# Mutating a nanobody against a ribosome-associated heat shock protein

The target is a ribosome-associated heat shock protein from Synergistales, implicated in recycling of the 50S subunit.

Target sequence: MRLDKYLKLSCLVKRRSVAAEMIDAGAVRLNGRPVKPASDVSDGDIVSVAFPFRLVEARVISSDERALRRGEPAAEIVAERRLDPEKNPWDDQAESLQGGHK

Starting nanobody, numbered sequentially along the chain: QVQLVETGGGLVQPGGSLRLSCTASGFTFDDYAMNWVRQAPGKGLEWLSGIDDSGTNTYYADSVKGRFTISRDNAKNTLYLQMNSLQPDDTAVYFCAKISFGLFGMSPGNPNVIWGQGTQVTVSS

All structures here are computed, and every outcome reflects a predicted interface score rather than a measured affinity.

## 1. Gly50Ser

Gly50Ser, in CDR2, is inferior by the score to the starting nanobody, our first reference. Glycine only grazes target Phe53, and with serine the complex cannot be modelled with confidence. There may be little room for a side chain here, or the backbone may need glycine's flexibility.

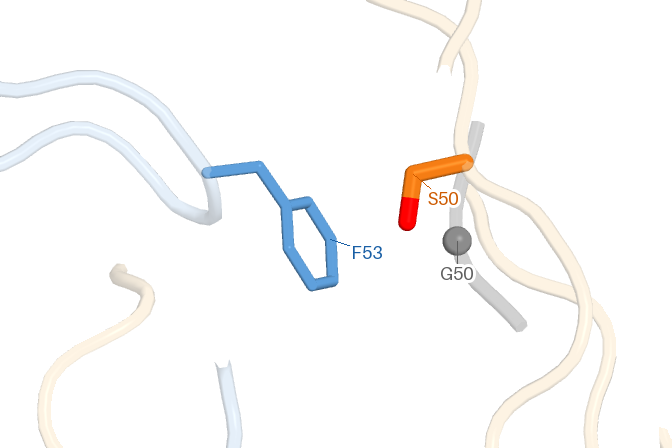
Gly50Ser near target Phe53, with the old residue in gray, the new one in orange and the target in blue. Here and below, any dashes link polar atoms that lie close in one sampled model; the text counts only contacts that most of the models share.

## 2. Phe104His

Phe104His, in CDR3, scores about level with the reference and is not kept. Phenylalanine makes a backbone-to-backbone hydrogen bond with target Pro85 and lies against target Lys87, Asn88 and Pro89. Histidine retains all of this except the Pro89 contact, suggesting that another flat ring of similar size can serve along this loop.

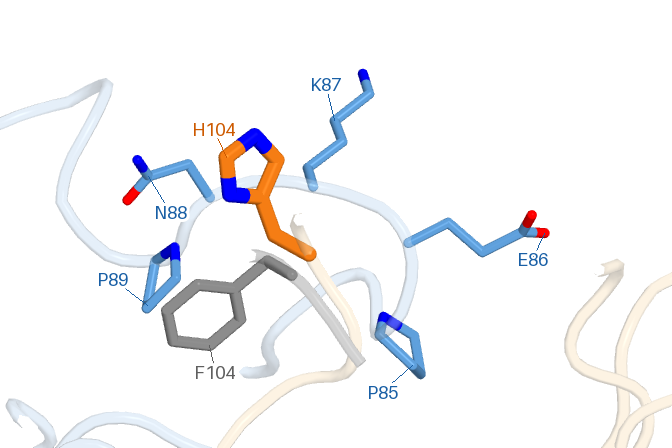
Phe104His beside target residues Pro85 to Pro89.

## 3. Gly102Met

The CDR3 mutation Gly102Met also leaves the score essentially unchanged, so glycine stays. Where glycine brushes target Pro52 and Pro85, methionine rests against target Gly26, Ala27, Ala50 and Pro89 and forms a backbone hydrogen bond with that Ala50.

Elsewhere, binder Ala33, Trp47 and Phe101 lose their packing with target Pro52, Glu86 and Gly26, respectively. The gains and losses plausibly cancel.

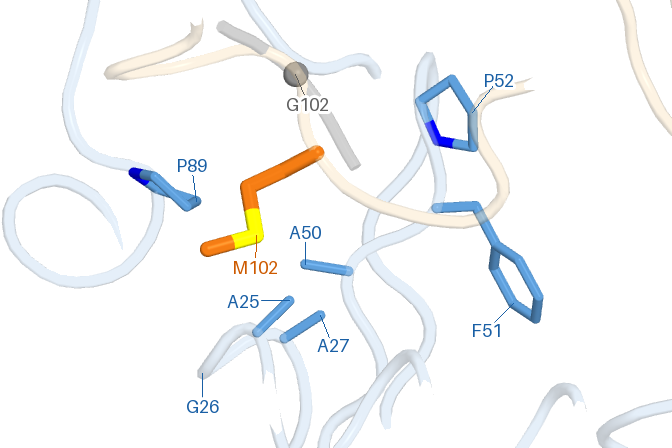
Gly102Met with target Gly26, Ala27, Ala50, Pro52 and Pro89.

## 4. Phe104Thr

With Phe104Thr, the design is inferior by the score. Phenylalanine lies along the target loop from Pro85 to Pro89, whereas the threonine design yields no reliable structure of the complex. A short, branched, polar side chain probably cannot replace the ring's broad surface.

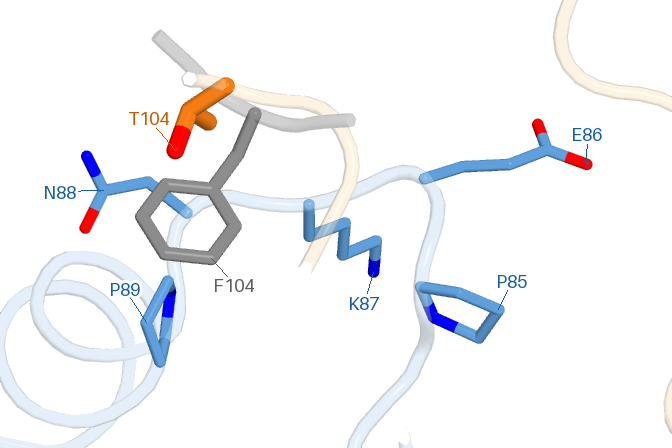
Phe104Thr and target residues Pro85 to Pro89.

## 5. Ser100Val

Ser100Val, in CDR3, is superior by the score and becomes the reference. Serine makes only glancing contact with target Glu21, Met22, Ala25, Ala50 and Pro52, while valine settles against Glu21 and Met22 on a target helix. Binder Phe101 also gains packing with target Ala50, and binder Phe104 with target Glu86. A compact nonpolar group appears to fill space that serine leaves open.

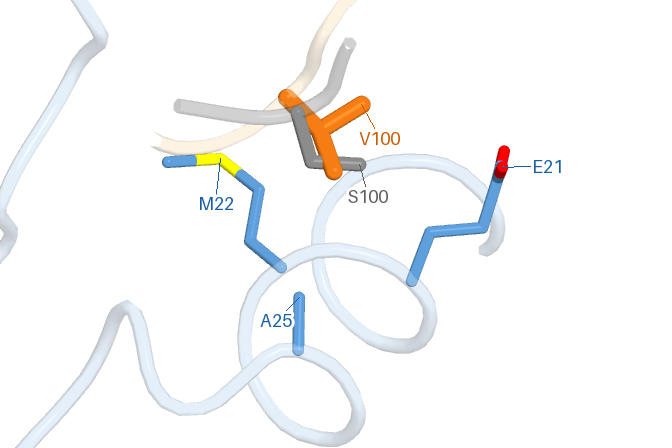
Ser100Val facing target Glu21, Met22 and Ala25.

## 6. Asp31Lys

Reversing a CDR1 charge with Asp31Lys gives a design far inferior by the score. Aspartate forms salt bridges with target Lys14 and Arg15 and also packs against the arginine. With lysine, the nanobody's placement on the target becomes uncertain. The likely cause is that attraction to this positive patch turns into repulsion.

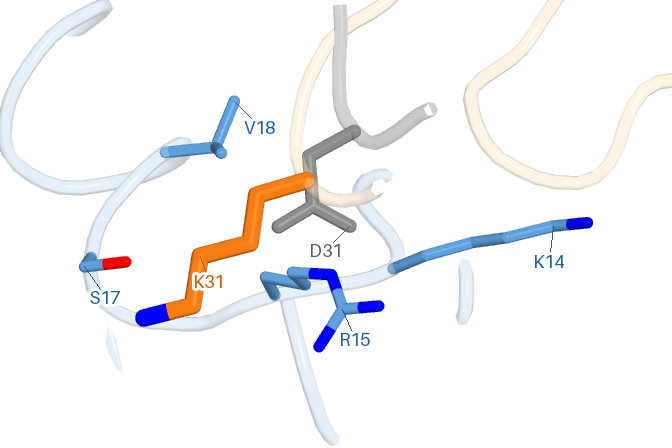
Asp31Lys near target Lys14, Arg15, Ser17 and Val18.

## 7. Asn112His

Asn112His, in CDR3, proves superior by the score and joins Val100 in the reference. Asparagine packs only against target Ala25. Histidine keeps that contact, extends to target Asp24, and hydrogen bonds to both its side chain and its backbone. A polar ring seems to suit this site because it offers packing surface and hydrogen bonding together.

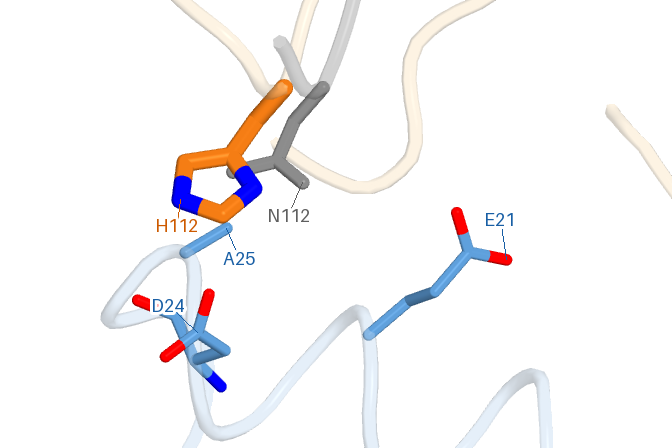
Asn112His with target Glu21, Asp24 and Ala25.

## 8. Phe104Trp

By the score, Phe104Trp is inferior to the updated reference. Tryptophan preserves the backbone bond to target Pro85 and the packing along target Lys87 to Pro89. However, binder Phe101 loses contact with target Gly26, Ala50 and Pro89. The larger ring may fit only by displacing its CDR3 neighbour.

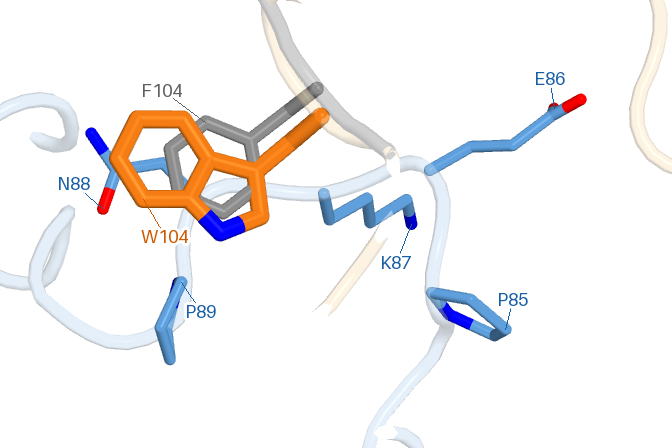
Phe104Trp alongside target residues Pro85 to Pro89.

## 9. Phe104Asp

Phe104Asp is likewise inferior by the score. Aspartate touches and hydrogen bonds to target Asn88, but gives up the Pro85 bond and the packing with Lys87 and Pro89. Binder Leu103 gains contact with target Glu86, while binder Trp47 loses target Phe53 and binder Phe101 loses target Trp90. The new polar contact apparently cannot make up for the missing ring.

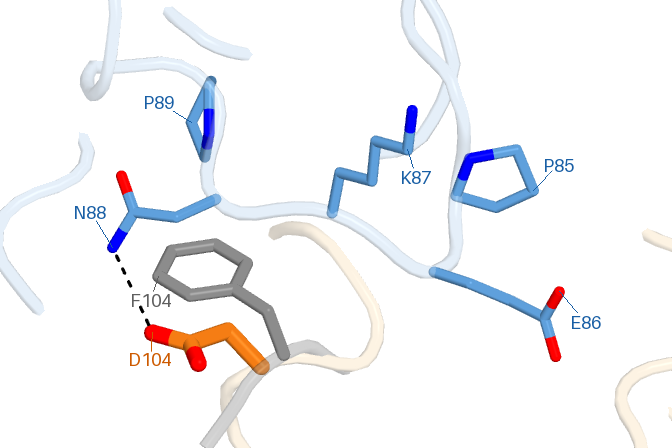
Phe104Asp with target Asn88 and its neighbours from Pro85 to Pro89.

## 10. Phe101Gln

In CDR3, Phe101Gln produces a design that is inferior by the score. Phenylalanine sits among target Ala25, Gly26, Ala27, Ala50, Pro89 and Trp90, a largely nonpolar patch. Glutamine reaches only Ala25 and Ala27, hydrogen bonding to their backbones.

Although binder Ala33 gains contact with target Phe53, binder Phe104 loses its bond to target Pro85 and its packing with Lys87. Hydrophobic coverage seems more valuable here than added hydrogen bonds.

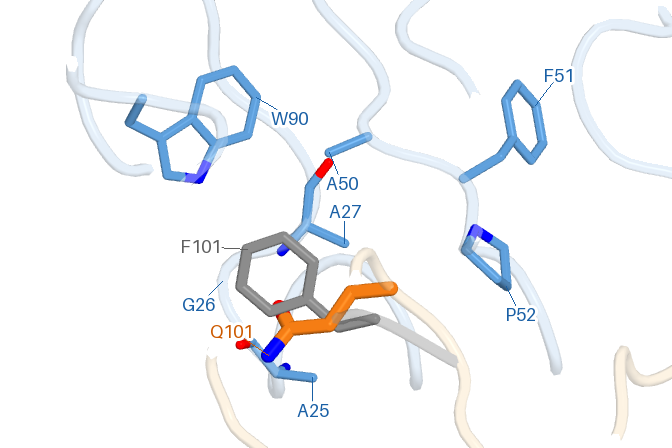
Phe101Gln among target Ala25, Gly26, Ala27, Ala50 and Trp90.

## 11. Tyr32Arg

The CDR1 mutation Tyr32Arg is far inferior by the score. Tyrosine lies against target Val18 and Glu21 and hydrogen bonds to the glutamate. Arginine keeps the Val18 contact and forms a salt bridge with Glu21, but no longer packs against it.

Binder Val100 and Leu103 gain packing with target Ala25 and Pro85, respectively, yet backbone hydrogen bonds vanish between binder Trp47 and target Glu86 and between binder Phe104 and target Pro85. These scattered changes suggest a shift in the nanobody's seating that outweighs the new charge pair.

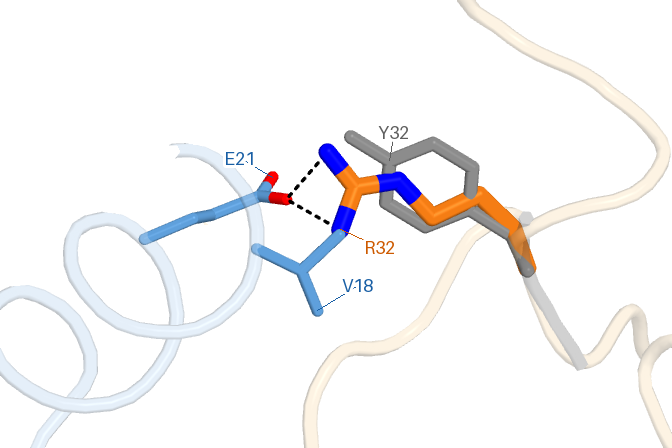
Tyr32Arg opposite target Val18 and Glu21.

## 12. Val100Leu

Lengthening the side chain with Val100Leu makes the design inferior by the score. Valine contacts target Glu21 and Met22, but leucine retains only Glu21. Since valine also outscores serine, the site probably selects for shape as well as hydrophobicity.

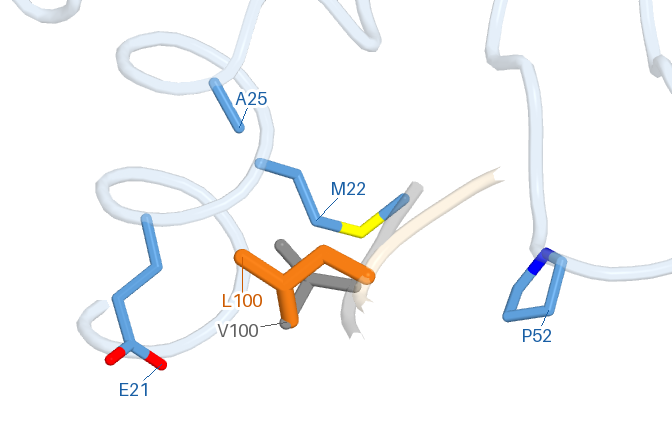
Val100Leu with target Glu21, Met22, Ala25 and Pro52.

## 13. Phe104Lys

The Phe104Lys design is inferior to the reference by the score. Lysine lies against target Glu86 and Lys87, without phenylalanine's bond to Pro85 or its contacts with Asn88 and Pro89. No salt bridge to Glu86 appears. Neither charge seems able to substitute for a ring here.

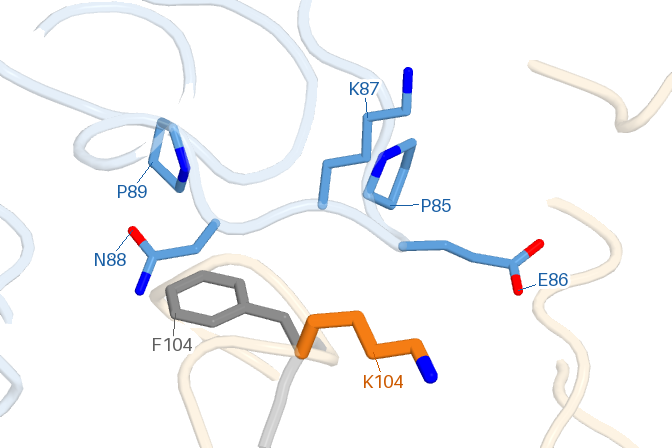
Phe104Lys next to target residues Pro85 to Pro89.

## 14. Gly50Phe

Gly50Phe, in CDR2, comes out inferior by the score. The ring packs against target Pro52 and Phe53, where glycine hardly reaches Phe53, but binder Phe101 loses contact with target Trp90. Both serine and phenylalanine fall short, which points to a need for glycine's small size or backbone freedom.

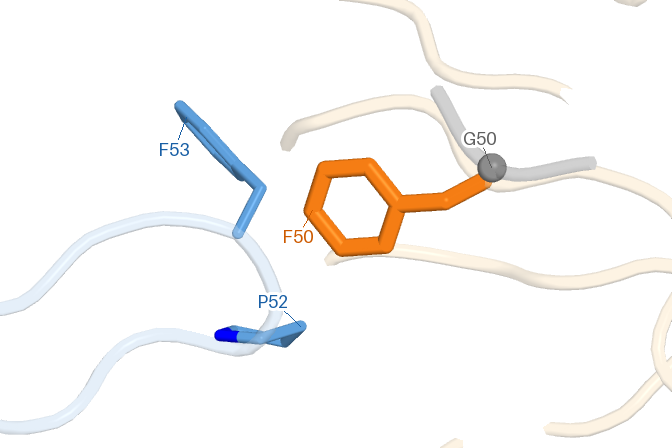
Gly50Phe beside target Pro52 and Phe53.

## 15. Ile99Thr

Ile99Thr, in CDR3, is superior by the score and is carried forward. Isoleucine packs against target Pro52, whereas threonine only skims it, and binder Trp47 loses its backbone hydrogen bond to target Glu86. The contacts do not explain the improvement.

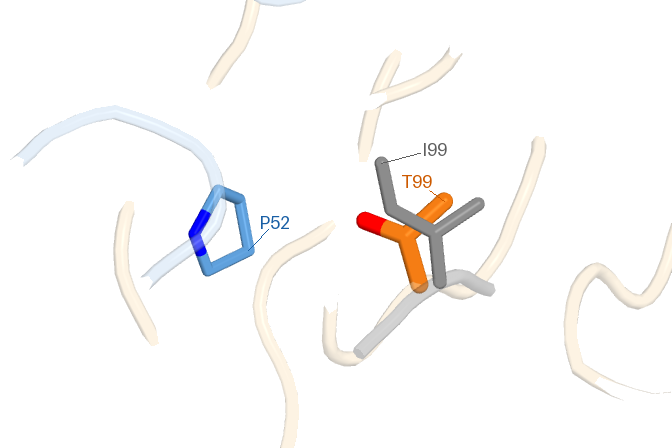
Ile99Thr near target Pro52.

## 16. Val113Ile

Val113Ile, in CDR3, is comparable to the reference by the score and is not adopted. Neither side chain makes lasting contact with the target, consistent with a neutral result for a conservative mutation.

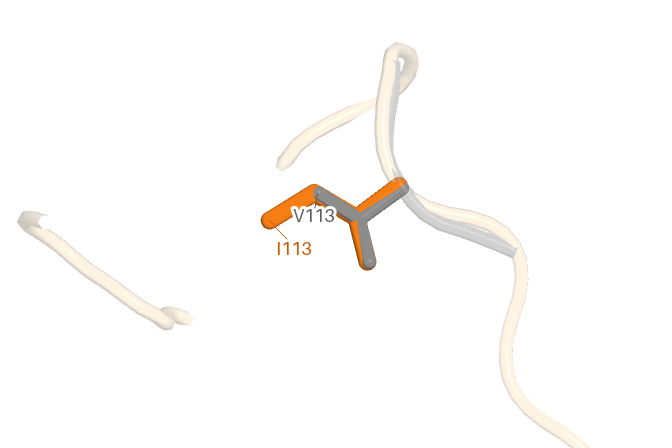
Val113Ile, with no target residue close enough to be drawn.

## What the predictions favor

The best design is Ile99Thr/Ser100Val/Asn112His. It is far superior to the starting nanobody by the score, and its interface is predicted with confidence.

Final sequence: QVQLVETGGGLVQPGGSLRLSCTASGFTFDDYAMNWVRQAPGKGLEWLSGIDDSGTNTYYADSVKGRFTISRDNAKNTLYLQMNSLQPDDTAVYFCAKTVFGLFGMSPGNPHVIWGQGTQVTVSS

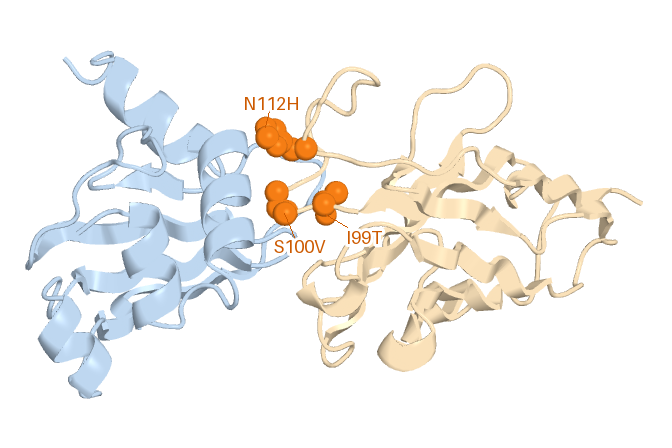
The final complex, with the target in pale blue, the binder in pale orange and the Ile99Thr/Ser100Val/Asn112His side chains as orange spheres.

The predictions favor acidic residues opposite the target's positive patch: binder Asp31 pairs with target Lys14 and Arg15, and binder Asp53 with Lys14. Along the adjacent helix, they favor tyrosine at binder position 32, compact valine at 100 and histidine at 112. In the final model, binder Lys98 forms a salt bridge with target Glu21, and binder His112 still packs against target Asp24 and Ala25, though its earlier hydrogen bonds are no longer evident.

Aromatic residues carry much of the remaining interface. Binder Phe101 covers the nonpolar patch around target Ala27, while binder Trp47 and Tyr59 meet target Phe53. Binder position 104 suits a medium-sized ring, phenylalanine or histidine, with its backbone and that of binder Leu103 bonded to target Pro85. Glycine is preferred at binder position 50, and threonine over isoleucine at 99.

The binder changes to avoid, by these predictions, are above all lysine at 31 and arginine at 32, followed by added bulk at 50, leucine at 100, glutamine at 101, and an oversized or nonaromatic side chain at 104.